An arginine on one of the target's helices offers an antibody both a positive charge to pair with and a long side chain to lie against. The target is the KEOPS complex Pcc1-like subunit from a Thermoplasmata archaeon, and the binder is an antibody Fv. All structures and binding outcomes here come from computation, and none from measurement.

Target sequence: MHRASVVIESERSDVIYNAIKQETAPRANVSIDFDGKSLKLEISSENATNLRAALNSFLKWADLVDKIGDVVNGETVS

Starting binder: VH: EVQLQQSGPELVQPGASVKISCKTSGYSFTSGWMHWVKQSHGKSLEWIGGIYPHFSVTSYKQSFKDKATLTVDKSSSTAYMELNSLTSEDSAVYYCATEDFDYWGQGTLVTVSA VL: DILLTQSPAILSVSPGERVSFSCRASQSINDDFHWFQQRINGSPRLLIEYVSSLASGIPSRFSGSGSGTDFTLTINSVESEDIADYYCQQEDGLPVTFGSGTKLEIK

Modelled complex:
């Protein structure tokens, strides 16, 4: 069993959470939690390839949502 | 044009720490993993780990978890790797590379003197 | 960890010859498999990505093939500028791993 645990902090963690909370990954177990400040991703798979694919997919999706939020709110995207 | 410019060579004593920089330009620094790779003299390339700059999310090869620390400065588009508790086994050239390994820094030689 | 075994360690060929580099993975991997060239005193240079796709700026004399555990890099007609070390790499699983390398020498 391969596992990854990722913590994301952003001013828009709640927006990111709501955008991705219903998303799933093929051949990986993904748990997405938000505690009011931090977004936590727990990913597990019997296959290291599927674990990496799920991690990258969720990180890139979260990044996109966060950066779109910057544009909508008039903030500078970096 | 994508460029990764690494800091210069380091000659350090055993037990010391060193921090290597990788300044990037010509691409979206925050939207892709930055990788670090070790190459000891006469040996193959060894992946140390990577960092996703926008969130500072790190992934390390297990053998480097207690040796290397990856950080970024998003405002200057610069990635850093700190190596601690240096021994002669850490003497190597260290490279930074973009997410797809299509662009590499020029390498930073670290020499740990006896 | 996915171990990549390259053979042979050294290839010695004459200019114009066809040469093939072998890389074997310790377990089956998908297409996240790549080849790199490293000339003396140079940084690694991406040659082939995703088994068979030429990277930007790479001459057509280079090609890649394979699947599962067995992968091959081929130079159709070796030139003197091809003197280098060649490495395979997989990004299919973590950690990312590289092969031990094959040195190409020109007779």
């Amino acid at each position: 069993m391969h596992r990854a645990s990722v913590v994301i902090e952003s001013e828009r963690s709640d927006v990111i959470y709501n955008a991705i909370k219903q998303e799933t990954a093929p051949r990986a177990n993904v748990s997405i939690d938000f505690d009011g400040k931090s977004l936590k991703l727990e990913i597990s798979s019997e296959n290291a390839t599927n674990l990496r694919a799920a991690l990258n997919s969720f990180l890139k999706w979260a990044d996109l949502v966060d950066k779109i939020g910057d544009v909508v709110n008039g903030e500078t995207v970096s | 044009e994508v460029q990764l410019q690494q800091s210069g060579p380091e000659l350090v004593q055993p037990g010391a720490s060193v921090k290597i920089s990788c300044k990037t330009s010509g691409y979206s620094f925050t939207s892709g993993w930055m990788h670090w790779v070790k190459q000891s003299h006469g040996k193959s390339l060894e992946w140390i780990g990577g960092i996703y700059p926008h969130f500072s999310v790190t992934s390390y090869k297990q053998s480097f978890k207690d040796k290397a620390t990856l950080t970024v400065d998003k405002s200057s588009s610069t990635a850093y790797m700190e190596l601690n508790s240096l021994t002669s086994e850490d003497s190597a050239v260290y490279y930074c590379a973009t997410e797809d390994f299509d662009y590499w820094g020029q390498g930073t030689l670290v020499t740990v003197s006896a | 960890d996915i171990l990549l075994t390259q053979s042979p360690a050294i290839l010695s060929v004459s200019p114009g010859e066809r040469v093939s580099f072998s890389c074997r993975a310790s377990q089956s991997i998908n297409d996240d498999f790549h080849w790199f060239q490293q000339r003396i005193n140079g940084s690694p240079r991406l040659l082939i990505e995703y088994v068979s796709s030429l990277a930007s700026g790479i001459p057509s004399r280079f090609s890649g093939s394979g699947s599962g555990t067995d992968f091959t890099l081929t130079i159709n007609s070796v030139e003197s500028e091809d003197i280098a070390d060649y490495y395979c790499q997989q990004e299919d699983g973590l950690p990312v791993t590289f092969g031990s390398g094959t040195k190409l020498e020109i007779k």

Binder residues carry H: for the heavy chain or L: for the light chain, and target residues have no prefix. Numbering is sequential along each chain, with no antibody scheme.

The arginine is R52, and at the start it meets CDR-L3. The heavy chain follows the helical surface from N56 to K67 and reaches V6 and I8 on a neighbouring strand. This design is the first running best.

## Trial 1: L:D32 and L:L94

L:D32→E with L:L94→F is worth a look, because it improves predicted binding. In CDR-L1, the aspartate has no steady contact, while the longer glutamate just reaches R52. In CDR-L3, the leucine rests on R52, whereas the phenylalanine only brushes A48. The L:E91 salt bridge to R52, a hydrogen bond from L:D92 to T49 and H:F55 packing on I16 all disappear, so the contacts do not explain the gain. Both mutations carry forward.

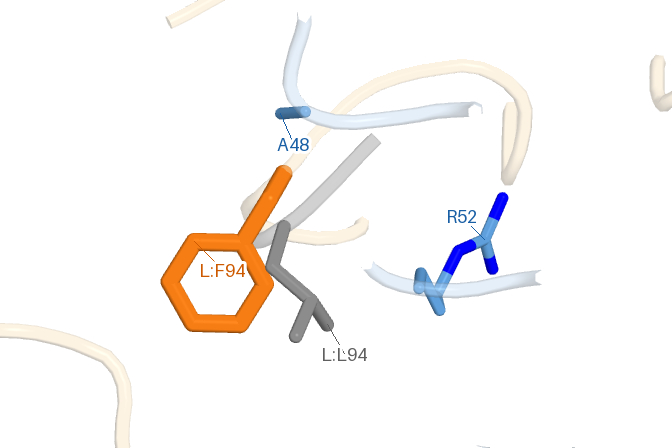
L:L94→F beside A48 and R52, with the old side chain gray, the new one orange and target residues blue. These views use one predicted model apiece and draw its polar contacts as dashes; the description keeps to bonds found in a majority of the models.

## Trial 2: H:W33 and L:F94

If the running best takes H:W33→Y and L:F94→M, it is predicted to bind far less strongly. H:W33 in CDR-H1 hydrogen-bonds to N56 and lies against L59, while L:F94 only grazes A48. The variant has no reliable pose. The tryptophan is the likelier loss, since tyrosine has a smaller ring system and places its donor differently.

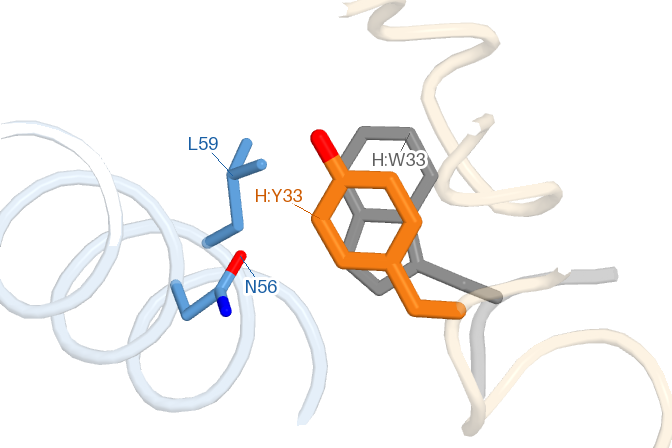
H:W33→Y with N56 and L59.

## Trial 3: H:Y52 and L:G93

Relative to the running best, H:Y52→R with L:G93→R makes a far poorer predicted binder. H:Y52 in CDR-H2 covers L59, K60 and D63 and hydrogen-bonds to D63. L:G93 in CDR-L3 lightly touches T49 and R52. No dependable complex emerges. Each arginine would bring positive charge near a basic target residue, K60 or R52, and either could be responsible.

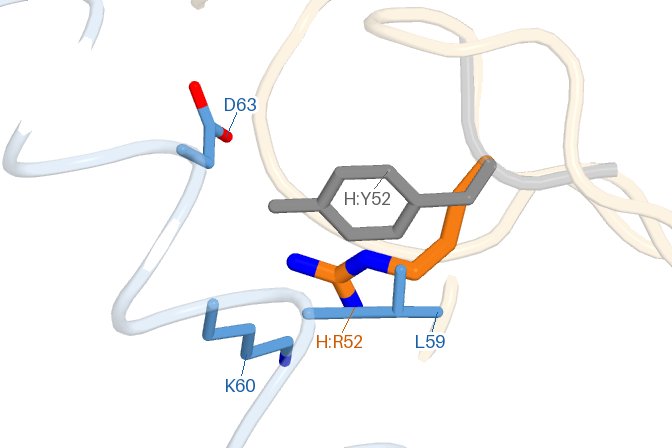
H:Y52→R laid onto the earlier design's pose, with L59, K60 and D63.

## Trial 4: L:E91 and L:P95

After L:E91→I and L:P95→D, both in CDR-L3, the modelled binder holds the target far more tightly than the running best does. The glutamate's backbone hydrogen bond to R52 gives way to a light touch from isoleucine. Position L:95 makes no steady contact before or after.

Elsewhere, H:S31 gains a hydrogen bond to D63, L:N30 gains one to T49 and L:F94 settles against R52, while L:D92 loses its backbone bond to T49. The benefit may be indirect, with a reshaped loop seating both chains better. Neither mutation can take the credit alone, and both carry forward.

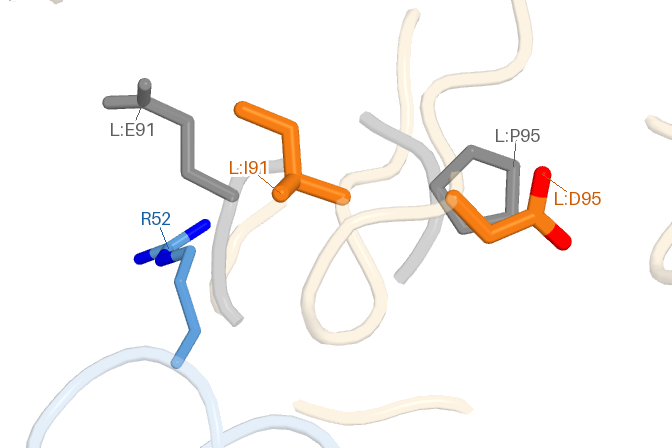
L:E91→I and L:P95→D, shown with R52.

## Trial 5: L:E32 and L:D92

With L:E32→N and L:D92→N, affinity is expected to decrease. In the running best, L:E32 forms a salt bridge with R52, but the shorter, neutral asparagine has no steady contact. L:N92 hydrogen-bonds to T49, which the aspartate only skims, yet L:N30 loses its own bond to T49. The missing charge pair is a plausible cause.

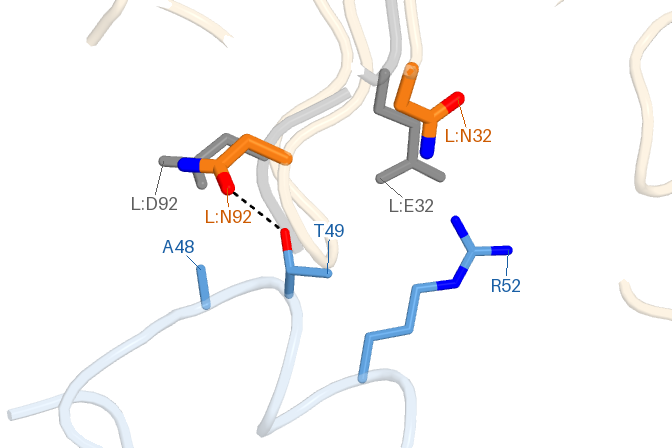
L:D92→N and L:E32→N with A48, T49 and R52.

## Trial 6: H:Y52 and L:I91

By the model's reckoning, the variant with H:Y52→I and L:I91→Q is a much weaker binder than the running best. It cannot be placed on the target with confidence. Isoleucine lacks the flat ring that covers L59, K60 and D63, and the hydroxyl that can bond to D63. L:I91 only grazes R52, so suspicion falls mainly on the tyrosine mutation.

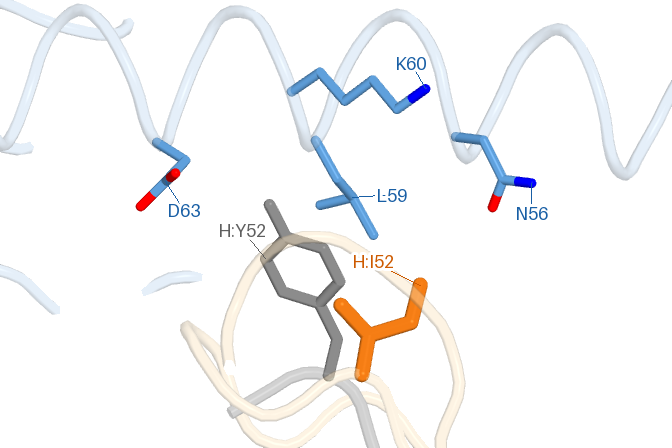
H:Y52→I with N56, L59, K60 and D63.

## Trial 7: H:Y52 and L:N30

H:Y52→V with L:N30→I merits a look, as it severely impairs predicted binding. The side chains that hydrogen-bond to D63 and T49 both become nonpolar, and no trustworthy pose results. Arginine, isoleucine and valine at H:52 all share this outcome alongside different second mutations, which suggests that the tyrosine itself matters.

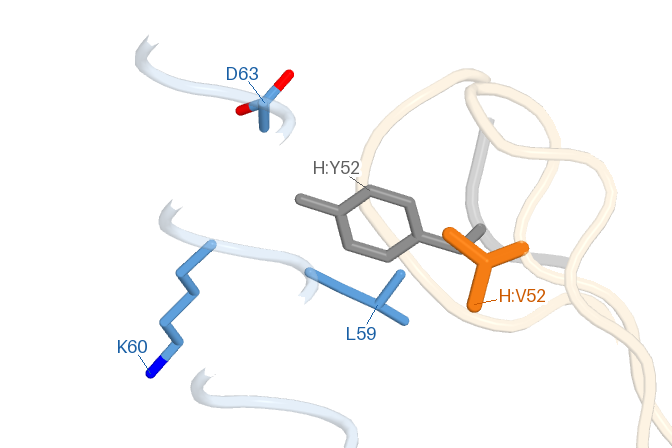
H:Y52→V with L59, K60 and D63.

## Trial 8: H:W33 and L:E32

Given H:W33→H and L:E32→Y, the binder is expected to bind much less strongly. Its placement is too uncertain to read new contacts. Histidine can donate a hydrogen bond, but it may be too small to serve N56 and cover L59 as tryptophan does. Tyrosine at L:32 cannot replace the salt bridge with R52. Either loss could account for the result.

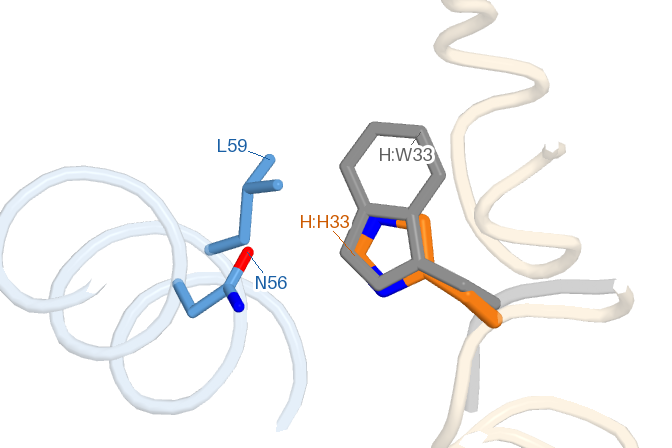
H:W33→H with N56 and L59.

## Trial 9: L:N30 and L:F94

Compared with the running best, L:N30→S with L:F94→L gives a better predicted binder. In CDR-L1, the asparagine's hydrogen bond to T49 is replaced by one from serine to the A48 backbone. The phenylalanine lies against R52 and L55, while the restored leucine keeps only L55.

H:D100 in CDR-H3 gains a salt bridge with R52, L:D31 bonds to T49 and H:F55 extends its packing to D66, although L:G93 loses a backbone bond to R52. The smaller side chains may leave room for R52 to sit between acids from both chains. Both mutations carry forward.

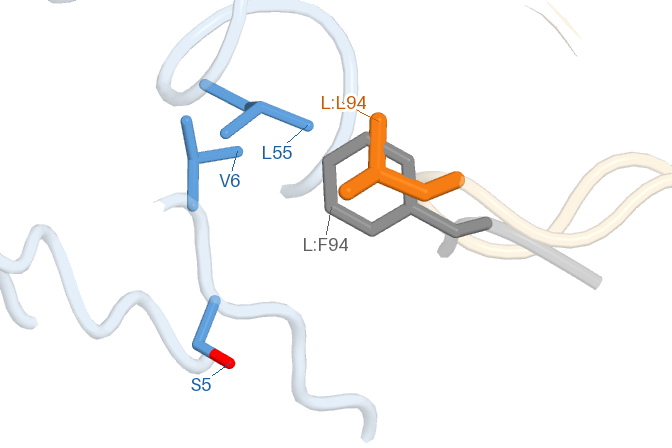
L:F94→L with S5, V6 and L55, the old binder laid onto the new pose.

## Trial 10: L:D31 and L:G93

After L:D31→A and L:G93→D, the binder's predicted hold is far looser than that of the running best. L:D31 hydrogen-bonds to N47 and T49, while alanine makes no steady contact. The glycine lightly touches A4, L51, R52 and L55, but the aspartate brushes R52, A53 and N56 in a shifted pose.

The H:D100 salt bridge, the L:S30 bond to A48 and H:F55 packing on D66 are lost. Position L:93 may have little room for a side chain, which would also fit trial 3, though the lost L:D31 bonds could matter as much.

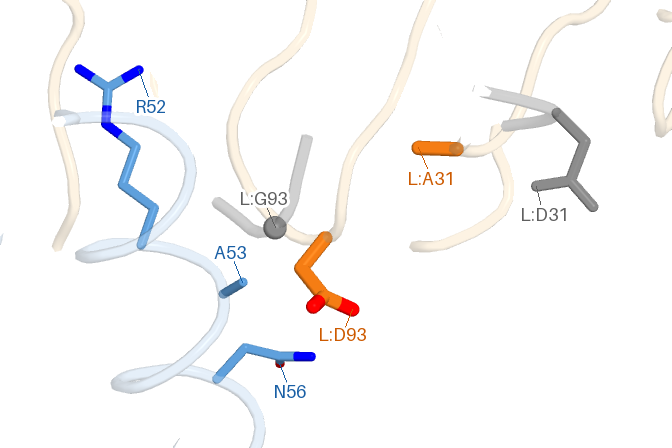
L:G93→D and L:D31→A with R52, A53 and N56, the old binder laid onto the new pose.

## Trial 11: H:E99 and L:E32

In the event of H:E99→L and L:E32→M, computed affinity drops sharply. H:E99 in CDR-H3 pairs with K60, whereas leucine finds no steady partner. Methionine at L:32 still lies against T49 and R52 but gives up the salt bridge and the A48 contact. H:Y52 also leaves K60, L:S30 leaves A48 and L:Y50 leaves T49. Nonpolar bulk appears to be a poor substitute for charge opposite these basic residues.

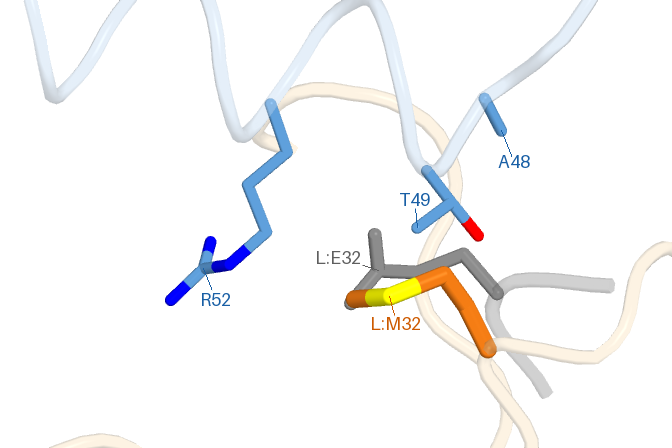
L:E32→M with A48, T49 and R52.

## Trial 12: H:S31 and H:H54

The model rates the variant with H:S31→Y and H:H54→L a far weaker binder than the running best. H:S31 in CDR-H1 hydrogen-bonds to D63 and K67. H:H54 in CDR-H2 rests on the same pair and bonds to D66. The variant yields no credible pose. Tyrosine may crowd this charged patch, and leucine's side chain cannot hydrogen-bond to it.

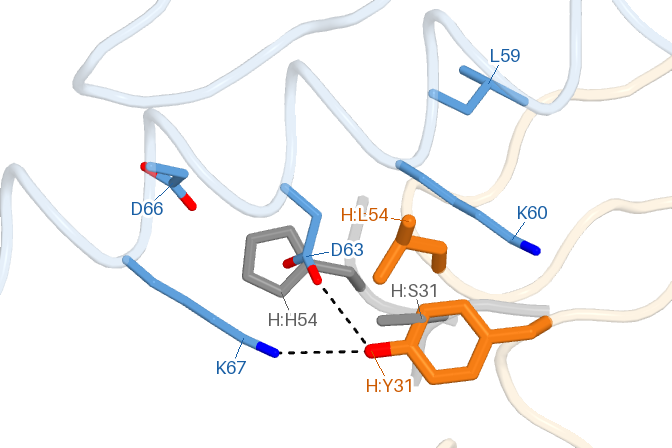
H:H54→L and H:S31→Y with L59, K60, D63, D66 and K67.

## Trial 13: H:H54 and L:I91

H:H54→E with L:I91→W deserves a look, because it greatly impairs modelled binding. The glutamate still touches D63, but it loses the histidine's bond to D66 and puts negative charge near both aspartates. Tryptophan packs against R52, as isoleucine does in the running best. The H:D100 salt bridge, the L:S30 bond to A48 and H:F55 contact with I16 vanish. Repulsion is a likely contributor, and the bulkier L:W91 may add to it.

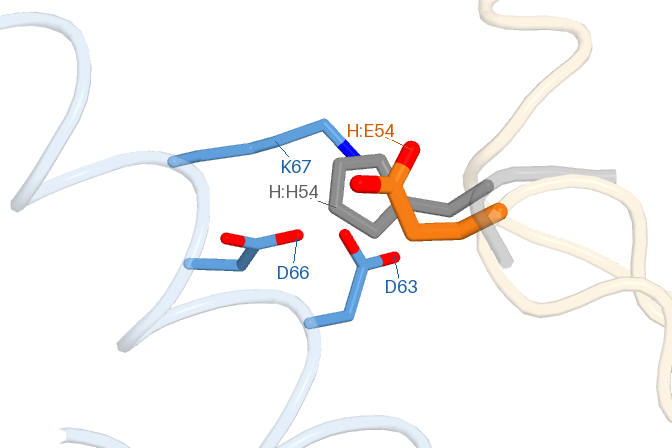
H:H54→E with D63, D66 and K67.

## Trial 14: H:F55 and L:I91

If H:F55→L and L:I91→V are introduced, the binder is predicted to bind far less strongly. H:F55 in CDR-H2 sits between strand and helices, against I8, I16, L59, A62, D63 and D66, while L:I91 leans on R52. No convincing pose remains. Both replacements are nonpolar but smaller, so filling the space may matter as much as hydrophobicity.

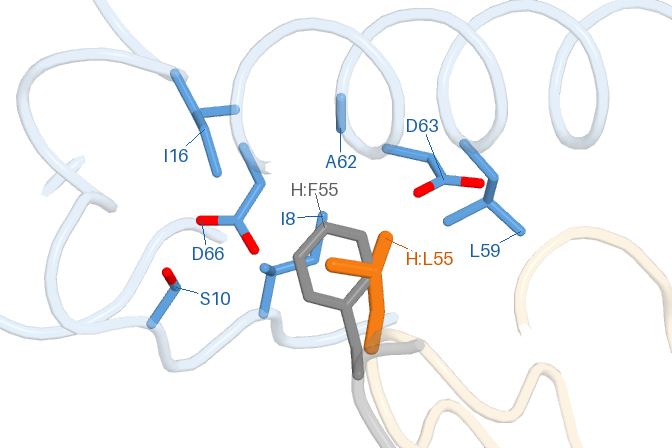
H:F55→L with I8, S10, I16, L59, A62, D63 and D66.

## Trial 15: L:S30 and L:I91

Against the running best, L:S30→G with L:I91→K makes a much poorer binder in the model. Neither new residue keeps a steady contact, so the bond to the A48 backbone and the packing on R52 both go. So do the H:D100 salt bridge, the H:S31 bond to D63 and H:Y52 packing on L59. Lysine may repel R52 or compete for nearby acids.

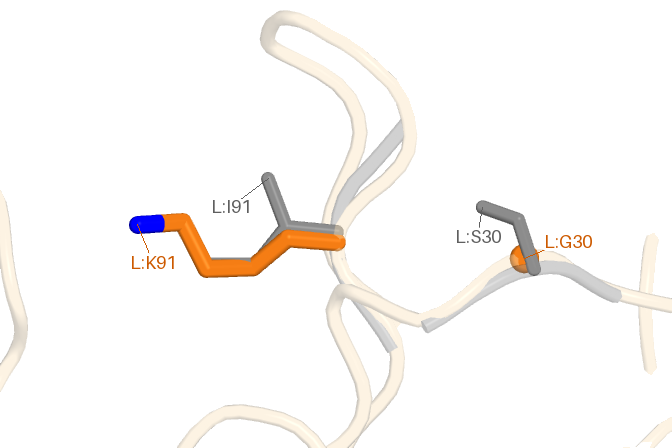
L:S30→G and L:I91→K, the old binder laid onto the new pose, with no target residue close enough to draw.

## Trial 16: H:F55 and L:S30

After H:F55→Y and L:S30→D, the binder is expected to hold on far more loosely than the running best does. Tyrosine keeps much of the phenylalanine's packing and adds hydrogen bonds to D66 and the backbone of A62 and D63, but loses I16. The aspartate merely brushes T49 instead of bonding to A48. L:E32 slips off A48, and L:Y50 off T49. The new bonds may not repay the cost of burying a hydroxyl, though the disturbed light chain could equally be responsible.

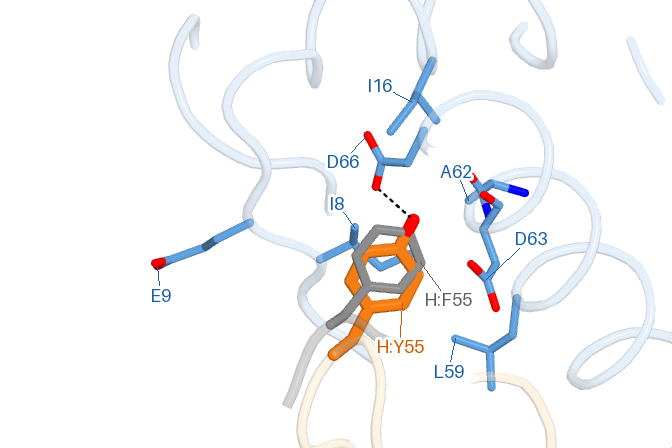
H:F55→Y with I8, E9, I16, L59, A62, D63 and D66.

## What the target wants

The overall best is the design from trial 9, predicted to bind far better than the start and with a confidently modelled interface. It carries L:N30→S, L:D32→E, L:E91→I and L:P95→D, with leucine back at L:94 and the heavy chain unchanged.

Final binder: VH: EVQLQQSGPELVQPGASVKISCKTSGYSFTSGWMHWVKQSHGKSLEWIGGIYPHFSVTSYKQSFKDKATLTVDKSSSTAYMELNSLTSEDSAVYYCATEDFDYWGQGTLVTVSA VL: DILLTQSPAILSVSPGERVSFSCRASQSISDEFHWFQQRINGSPRLLIEYVSSLASGIPSRFSGSGSGTDFTLTINSVESEDIADYYCQQIDGLDVTFGSGTKLEIK

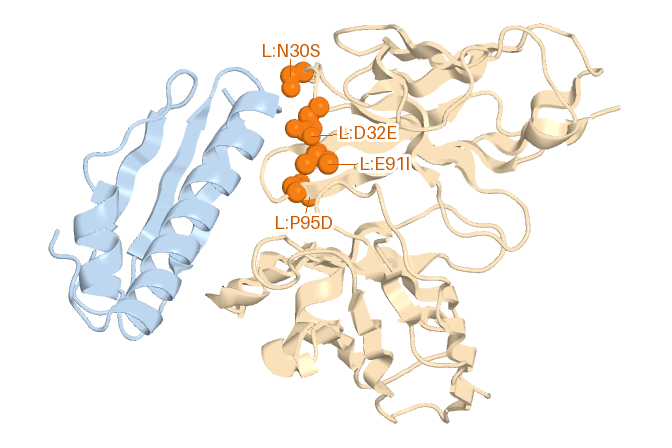
The whole final complex, with the target pale blue, the binder pale orange and side chains that differ from the start as orange spheres.

Every trial changes a pair of residues, so preferences at single positions are inferences. On the heavy chain, the predictions favor large aromatics: H:W33 against N56 and L59, H:Y52 over L59, K60 and D63, and H:F55 among I8, I16 and A62. They favor the hydrogen-bonding H:S31 and H:H54 at the D63, D66 and K67 patch.

The predictions also favor acids opposite the target's bases, with H:E99 at K60 and both H:D100 and L:E32 at R52. Around these, they favor compact polar residues at L:30 and L:31 for N47, A48 and T49, isoleucine at L:91 together with aspartate at L:95, glycine at L:93, and leucine at L:94 against L55.

They disfavor shrinking the aromatics, adding a hydroxyl at H:55, neutralizing the salt-bridging acids, and placing negative charge beside D63 and D66 or positive charge beside R52.